Q: What chemical problem does this site on Melvirus glutaredoxin pose for a nanobody?

A: The surface is mostly loops and helix, with nonpolar side chains and exposed backbone lying close to positively charged residues. A binder has to cover the greasy parts while leaving the polar groups either a partner or access to water. The structures and effects discussed here are all predictions from models, untested by experiment.

Q: The target sequence is: MIIYTSITCKPCKELKEQLKGYDVQPEYVTLPNPEVDHAALGIRTVPTMIHGNYFRSGYDNIIGYIQENYEEV

The starting nanobody is: QVQLVESGGGLVQTGDSLRLSCAASGRIDDNYVMGWFRQAPGKERELVAAIGLRDGSTYYADFAKGRFTISRDNAKNMLYLRMSSLKPEDTAVYYCAAGGENYVVDDEDGYDYWGQGTQVTVSS

Predicted structure:
Amino acid sequence: MIIYTSITCKPCKELKEQLKGYDVQPEYVTLPNPEVDHAALGIRTVPTMIHGNYFRSGYDNIIGYIQENYEEV
Amino acid sequence: QVQLVESGGGLVQTGDSLRLSCAASGRIDDNYVMGWFRQAPGKERELVAAIGLRDGSTYYADFAKGRFTISRDNAKNMLYLRMSSLKPEDTAVYYCAAGGENYVVDDEDGYDYWGQGTQVTVSS
Repeated sequence: MIIYTSITCKPCKELKEQLKGYDVQPEYVTLPNPEVDHAALGIRTVPTMIHGNYFRSGYDNIIGYIQENYEEV
Repeated sequence: QVQLVESGGGLVQTGDSLRLSCAASGRIDDNYVMGWFRQAPGKERELVAAIGLRDGSTYYADFAKGRFTISRDNAKNMLYLRMSSLKPEDTAVYYCAAGGENYVVDDEDGYDYWGQGTQVTVSS
């Protein structure tokens, strides 16, 4: 699972803190990143989750996905 | 509606310092990012620096790190860019912009409000 963020994105920081309460180990990637063509990935906004074939954009959509697929710790 | 007006541009010499100002004439929500972009002749417009209004977090382009400082005065509704050790390659029109914190910080499409720009010219 990869979660794309930006350094000036407060919802991204809030999401990272909230996910500490779940049994999930996302890789966080900060944008812009010279090794990541975020436009080619279809990423317009942050936070955005990519997990296999699943794509979730926004804090609420990502939390919803985590709550459906992972246990609280 | 928000209007952004840049000031403080001008002709300076290599090695000089200059402070740009951006006055906002309206309420900007604290879930916004404010930033400075620049466009040199024959080049695409590029992000220089940005500041998140909720937590004061900052981003700097590589060419700006160690030379430029972005800051904000919330009480006066002002954004600043202090530029030091100026070089001829810093010659550009500098734009103030404001946009949503939920966009990638260098994505121009995420910025709702733009100033008209202020010219900075650095002579050798």

With each chain numbered sequentially, how do the two meet?

A: The nanobody's CDR1 reaches target T8, and CDR2 faces target I7, K10, K13 and P32, with binder D55 forming a salt bridge to K13. CDR3 runs across target P11, L31, P32, H38, T45 and V46. Each mutant is compared with its parent, the best design up to that point.

Q: What does Y103V, in CDR3, do?

A: Predicted affinity falls. The binder's tyrosine lies against target T45, whereas valine only grazes target S6 and V46. Binder N102 takes up contact with T45, but binder S57 loses its hydrogen bond to target K13, and binder R54 sits near the like charge of target K10. Valine is probably too short to replace the ring.

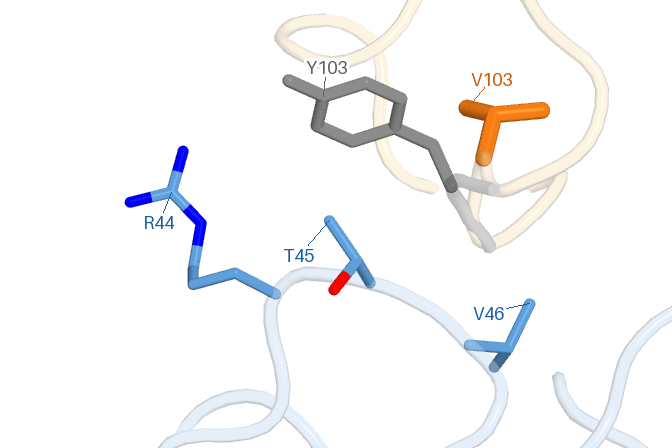
Y103V beside target R44, T45 and V46, with the old side chain gray, the new one orange and target residues blue. In every panel, a dashed line is a polar contact in that particular model; the discussion ignores those that don't recur across predictions.

Q: And V104Q, at the next position?

A: It is predicted to be severely damaging. The binder's valine nestles among target L31, P32 and H38, and with glutamine the model cannot place the nanobody reliably. This largely nonpolar spot seems to need a compact hydrocarbon, and a longer side chain ending in an amide would struggle to fit.

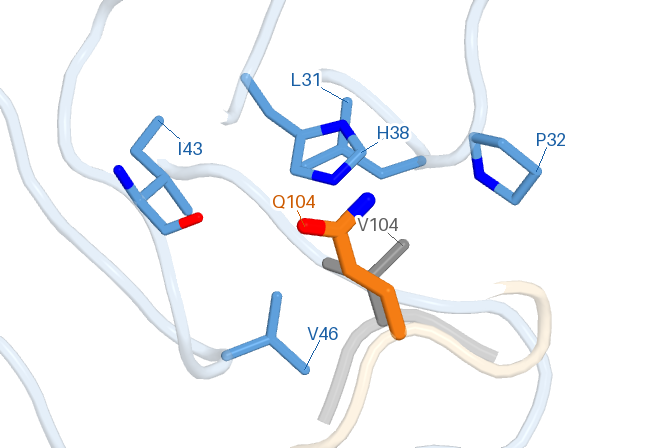
V104Q with target L31, P32, H38, I43 and V46.

Q: How does V33P fare in CDR1?

A: Predicted binding is greatly reduced. Binder V33 rests against target T8, while the proline mutant has no dependable docked arrangement. Proline gives up valine's branched shape, removes a backbone NH and restricts the chain, so it may disturb both the contact and the loop that presents it.

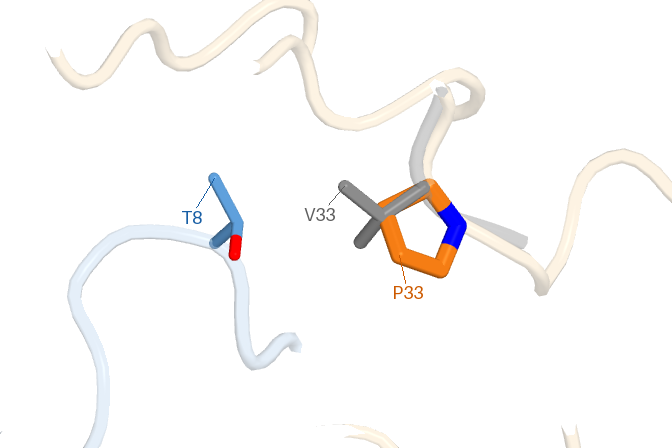
V33P with target T8.

Q: What about Y59T, in CDR2?

A: This edit is predicted to be very harmful. The binder's tyrosine spans target I7 and P32, and with threonine the placement of the nanobody becomes uncertain. A broad aromatic ring suits these nonpolar side chains, and threonine presumably cannot cover the same distance.

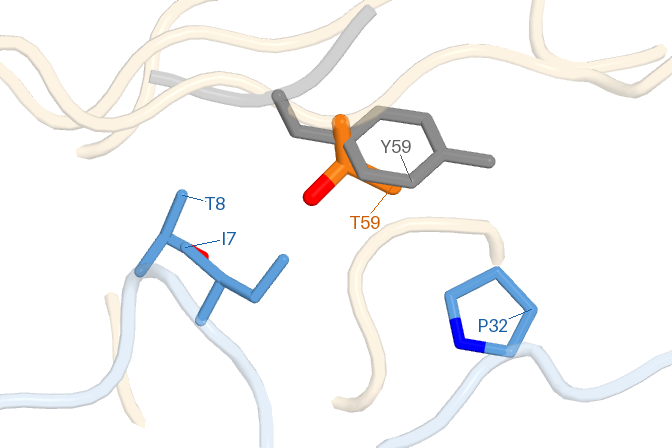
Y59T with target I7, T8 and P32.

Q: What happens with Y103R?

A: Predicted binding is reduced. Arginine still leans on target T45, as tyrosine does, and binder E101 even gains contact with target K10, including a hydrogen bond to its backbone. The contacts therefore do not explain the decline. Taken with the valine mutant, it suggests that the flat ring covers this patch better than either a short branch or a flexible chain.

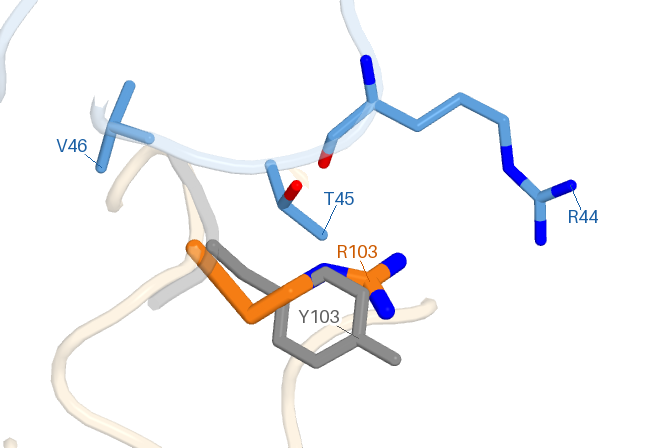
Y103R with target R44, T45 and V46.

Q: How does E101Y, in CDR3, turn out?

A: Predicted affinity falls steeply. The binder's glutamate sits against target P11, and the tyrosine mutant yields no trustworthy complex. The edit adds a bulky ring and removes a negative charge near target K10. Either could matter, and this mutant cannot separate them.

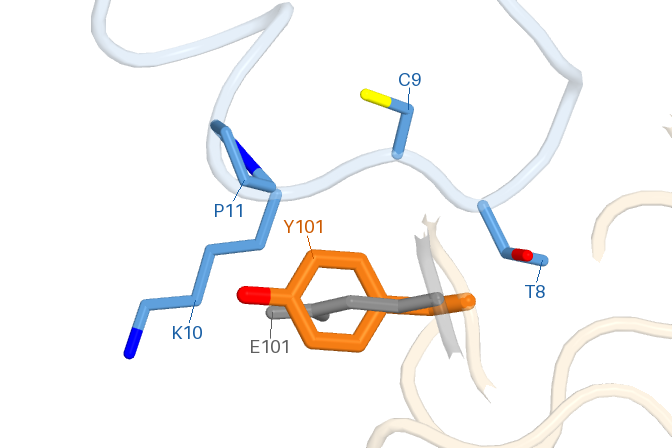
E101Y with target T8, C9, K10 and P11.

Q: What is the effect of V33A?

A: It is predicted to be harmful. Alanine keeps no consistent contact with the target, where valine reaches target T8, and binder Y59 also comes away from target I7. A new salt bridge between binder D107 and target R44 does not make up the difference. As with proline, the likely lesson is that valine's branched shape fits against T8.

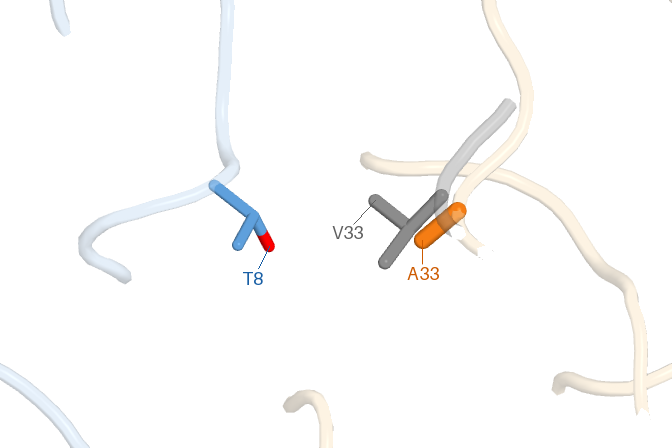
V33A with target T8.

Q: And E101D?

A: Predicted affinity rises, and this mutant becomes the parent. Where glutamate lies against target P11, aspartate makes a hydrogen bond to the backbone of target K10. The backbone of binder V105 also gains a hydrogen bond to target S6, although binder S57 loses its bond to target K13. Keeping the charge on a side chain one carbon shorter may let CDR3 seat more closely.

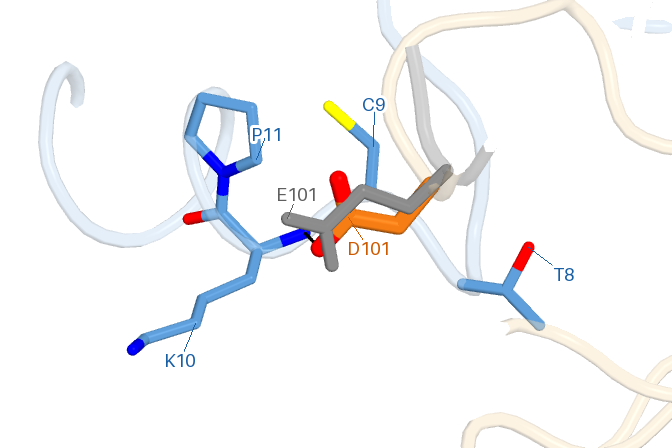
E101D with target T8, C9, K10 and P11.

Q: What does D101W do to that parent?

A: The edit is predicted to be highly damaging. Tryptophan removes the carboxylate that bonds to the backbone of target K10, and no convincing binding geometry emerges. Both aromatic residues fare badly here and the shorter acid does best, which points to a cramped site that prefers a small, negatively charged group.

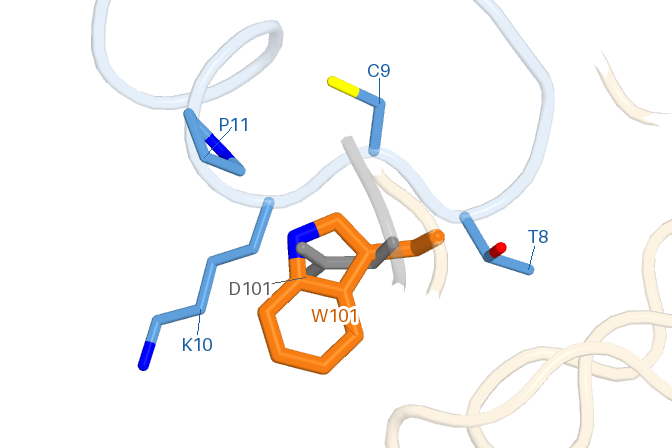
D101W with target T8, C9, K10 and P11.

Q: How does S57T fare in CDR2?

A: It is predicted to be advantageous and is carried forward with E101D. The parent's serine makes a hydrogen bond to the backbone of target I7. Threonine instead presses against I7 and hydrogen-bonds to target K13. Its extra methyl group plausibly supplies nonpolar contact while the hydroxyl remains available, a useful combination between an isoleucine and a lysine.

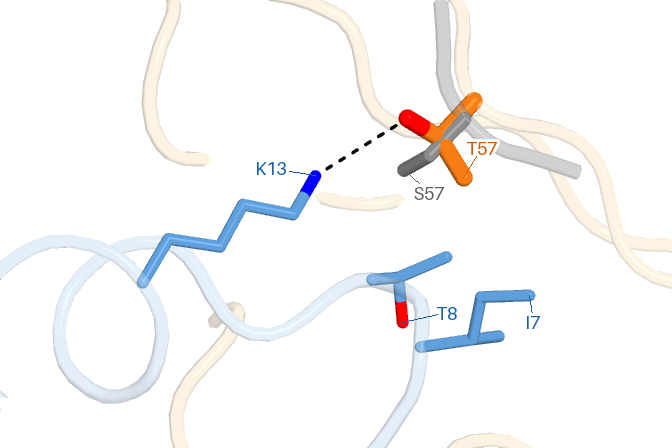
S57T with target I7, T8 and K13.

Q: What comes of N102M, in CDR3?

A: Predicted binding is sharply reduced. Binder N102 shares a backbone-to-backbone hydrogen bond with target V46, and with methionine the model finds no reliable fit. Methionine has the same backbone groups, so that bond alone does not explain the result. The longer side chain may crowd the site or shift the loop out of register.

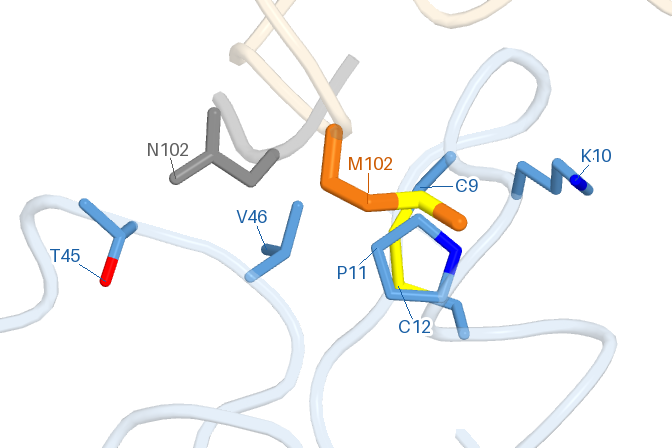
N102M with target C9, K10, P11, C12, T45 and V46.

Q: And V104W?

A: Predicted affinity drops a long way. The valine's contacts with target L31, P32 and H38 give way to a complex too uncertain to interpret. Tryptophan is hydrophobic but much larger, so being nonpolar is apparently not enough. Together with glutamine, it suggests a recess sized for something like valine.

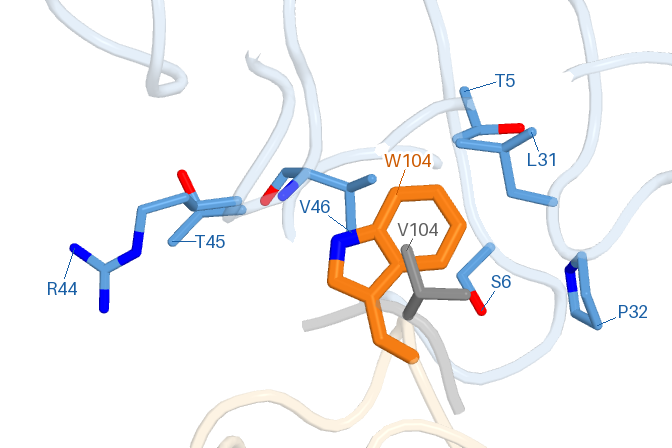
V104W with target S6, L31, P32, T45 and V46.

Q: What about N102K?

A: Lysine is predicted to be very harmful. The parent's backbone pairs with target V46 at this position, but the mutant has no credible docked position. A positive charge may be unwelcome near target K10. Since neutral methionine also does badly, however, excess length or the loss of asparagine's amide is the simpler shared explanation.

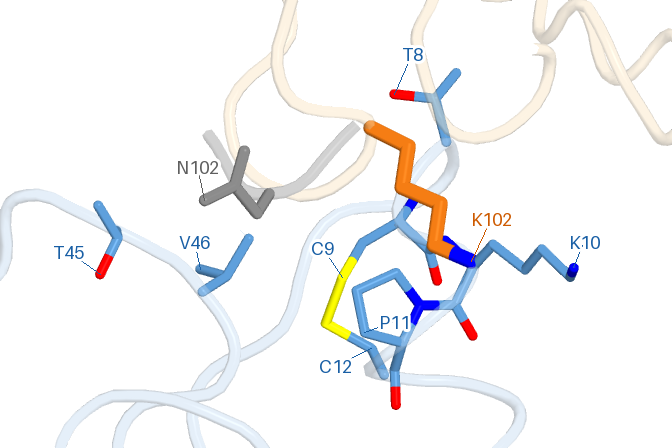
N102K with target C9, K10, P11, C12, T45 and V46.

Q: What does G52A do in CDR2?

A: It is predicted to be helpful, and it joins E101D and S57T in the parent. The binder's glycine only brushes target T8, while alanine makes firm contact with it. The added methyl group probably fills a small gap beside the residue that binder V33 also touches. Alanine may steady the backbone too, as it is less flexible than glycine.

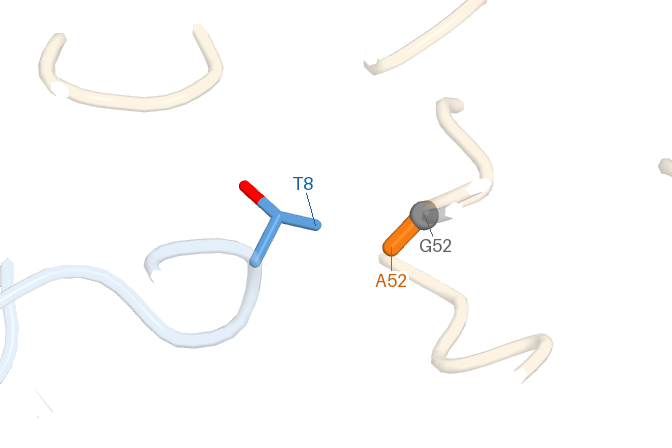
G52A with target T8.

Q: How does R54S, in the same loop, turn out?

A: Predicted binding is improved, so this edit is kept as well. The binder's arginine lies against target K10, bringing positive charges close together, whereas serine is neutral and hardly reaches the lysine. Relief of that repulsion is the likely benefit. The gain comes even though binder D101 loses its hydrogen bond to the K10 backbone, so a design can advance while giving up contacts.

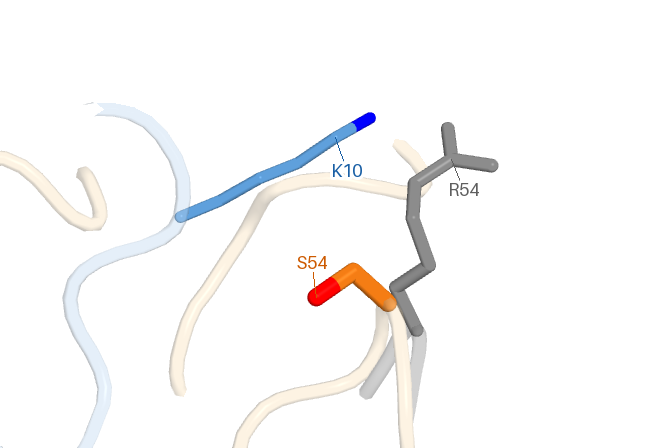
R54S with target K10.

Q: And V105L, in CDR3?

A: It is predicted to be strongly damaging, and valine stays. Binder V105 touches target T8 and bonds through its backbone to target S6. Leucine touches T8 and target P32 but loses the S6 bond. Binder D101 regains its bond to the backbone of target K10, yet binder V33 parts from T8, binder D101 from target P11 and binder V104 from P32. The larger side chain appears to push its neighbors out of place.

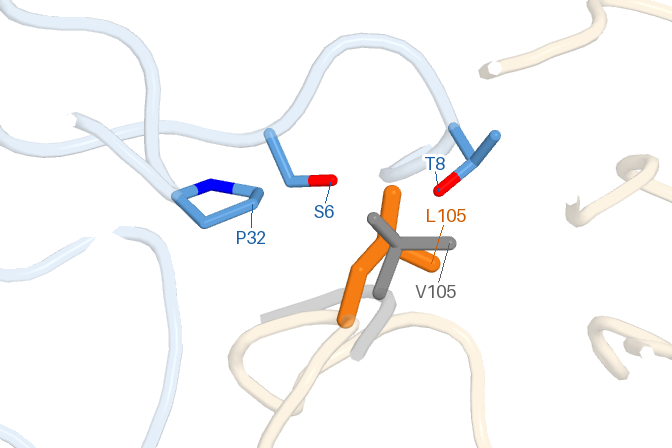
V105L with target S6, T8 and P32.

Q: Which design is best overall?

A: The one combining G52A, R54S, S57T and E101D. Its predicted binding is greatly improved over the starting nanobody, and its interface is modelled with confidence.

Its sequence is: QVQLVESGGGLVQTGDSLRLSCAASGRIDDNYVMGWFRQAPGKERELVAAIALSDGTTYYADFAKGRFTISRDNAKNMLYLRMSSLKPEDTAVYYCAAGGDNYVVDDEDGYDYWGQGTQVTVSS

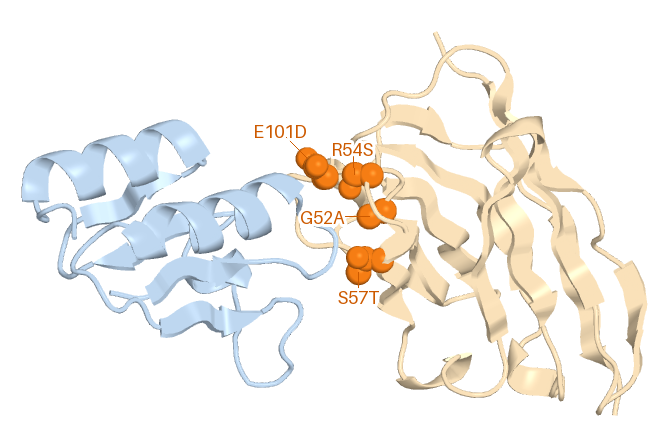
The whole final complex, with the target pale blue, the binder pale orange and side chains that differ from the start as orange spheres.

Q: What does this target want from a binder?

A: The predictions favor small, closely fitting nonpolar side chains at the center. Binder V33, A52 and V105 gather around target T8, and binder V104 fits against target L31, P32 and H38. Tyrosine is preferred on the flanks, with binder Y59 across target I7 and P32 and binder Y103 over target T45.

Among the polar positions, the models favor a short acid at binder 101 beside target P11, asparagine at 102 where the backbone pairs with target V46, and threonine at 57 between target I7 and K13. A small neutral residue suits binder 54, next to target K10. Binder D55 keeps its salt bridge to target K13 and binder D106 touches target P32, although neither position is varied.

The predictions argue against positive charge facing target K10, aromatic bulk at binder 101, longer side chains at 102, 104 or 105, and giving up the valine at 33 or either interface tyrosine. They favor modest adjustments that fill a gap, shorten a side chain or remove a repelling charge while preserving the close fit around target T8 and P32.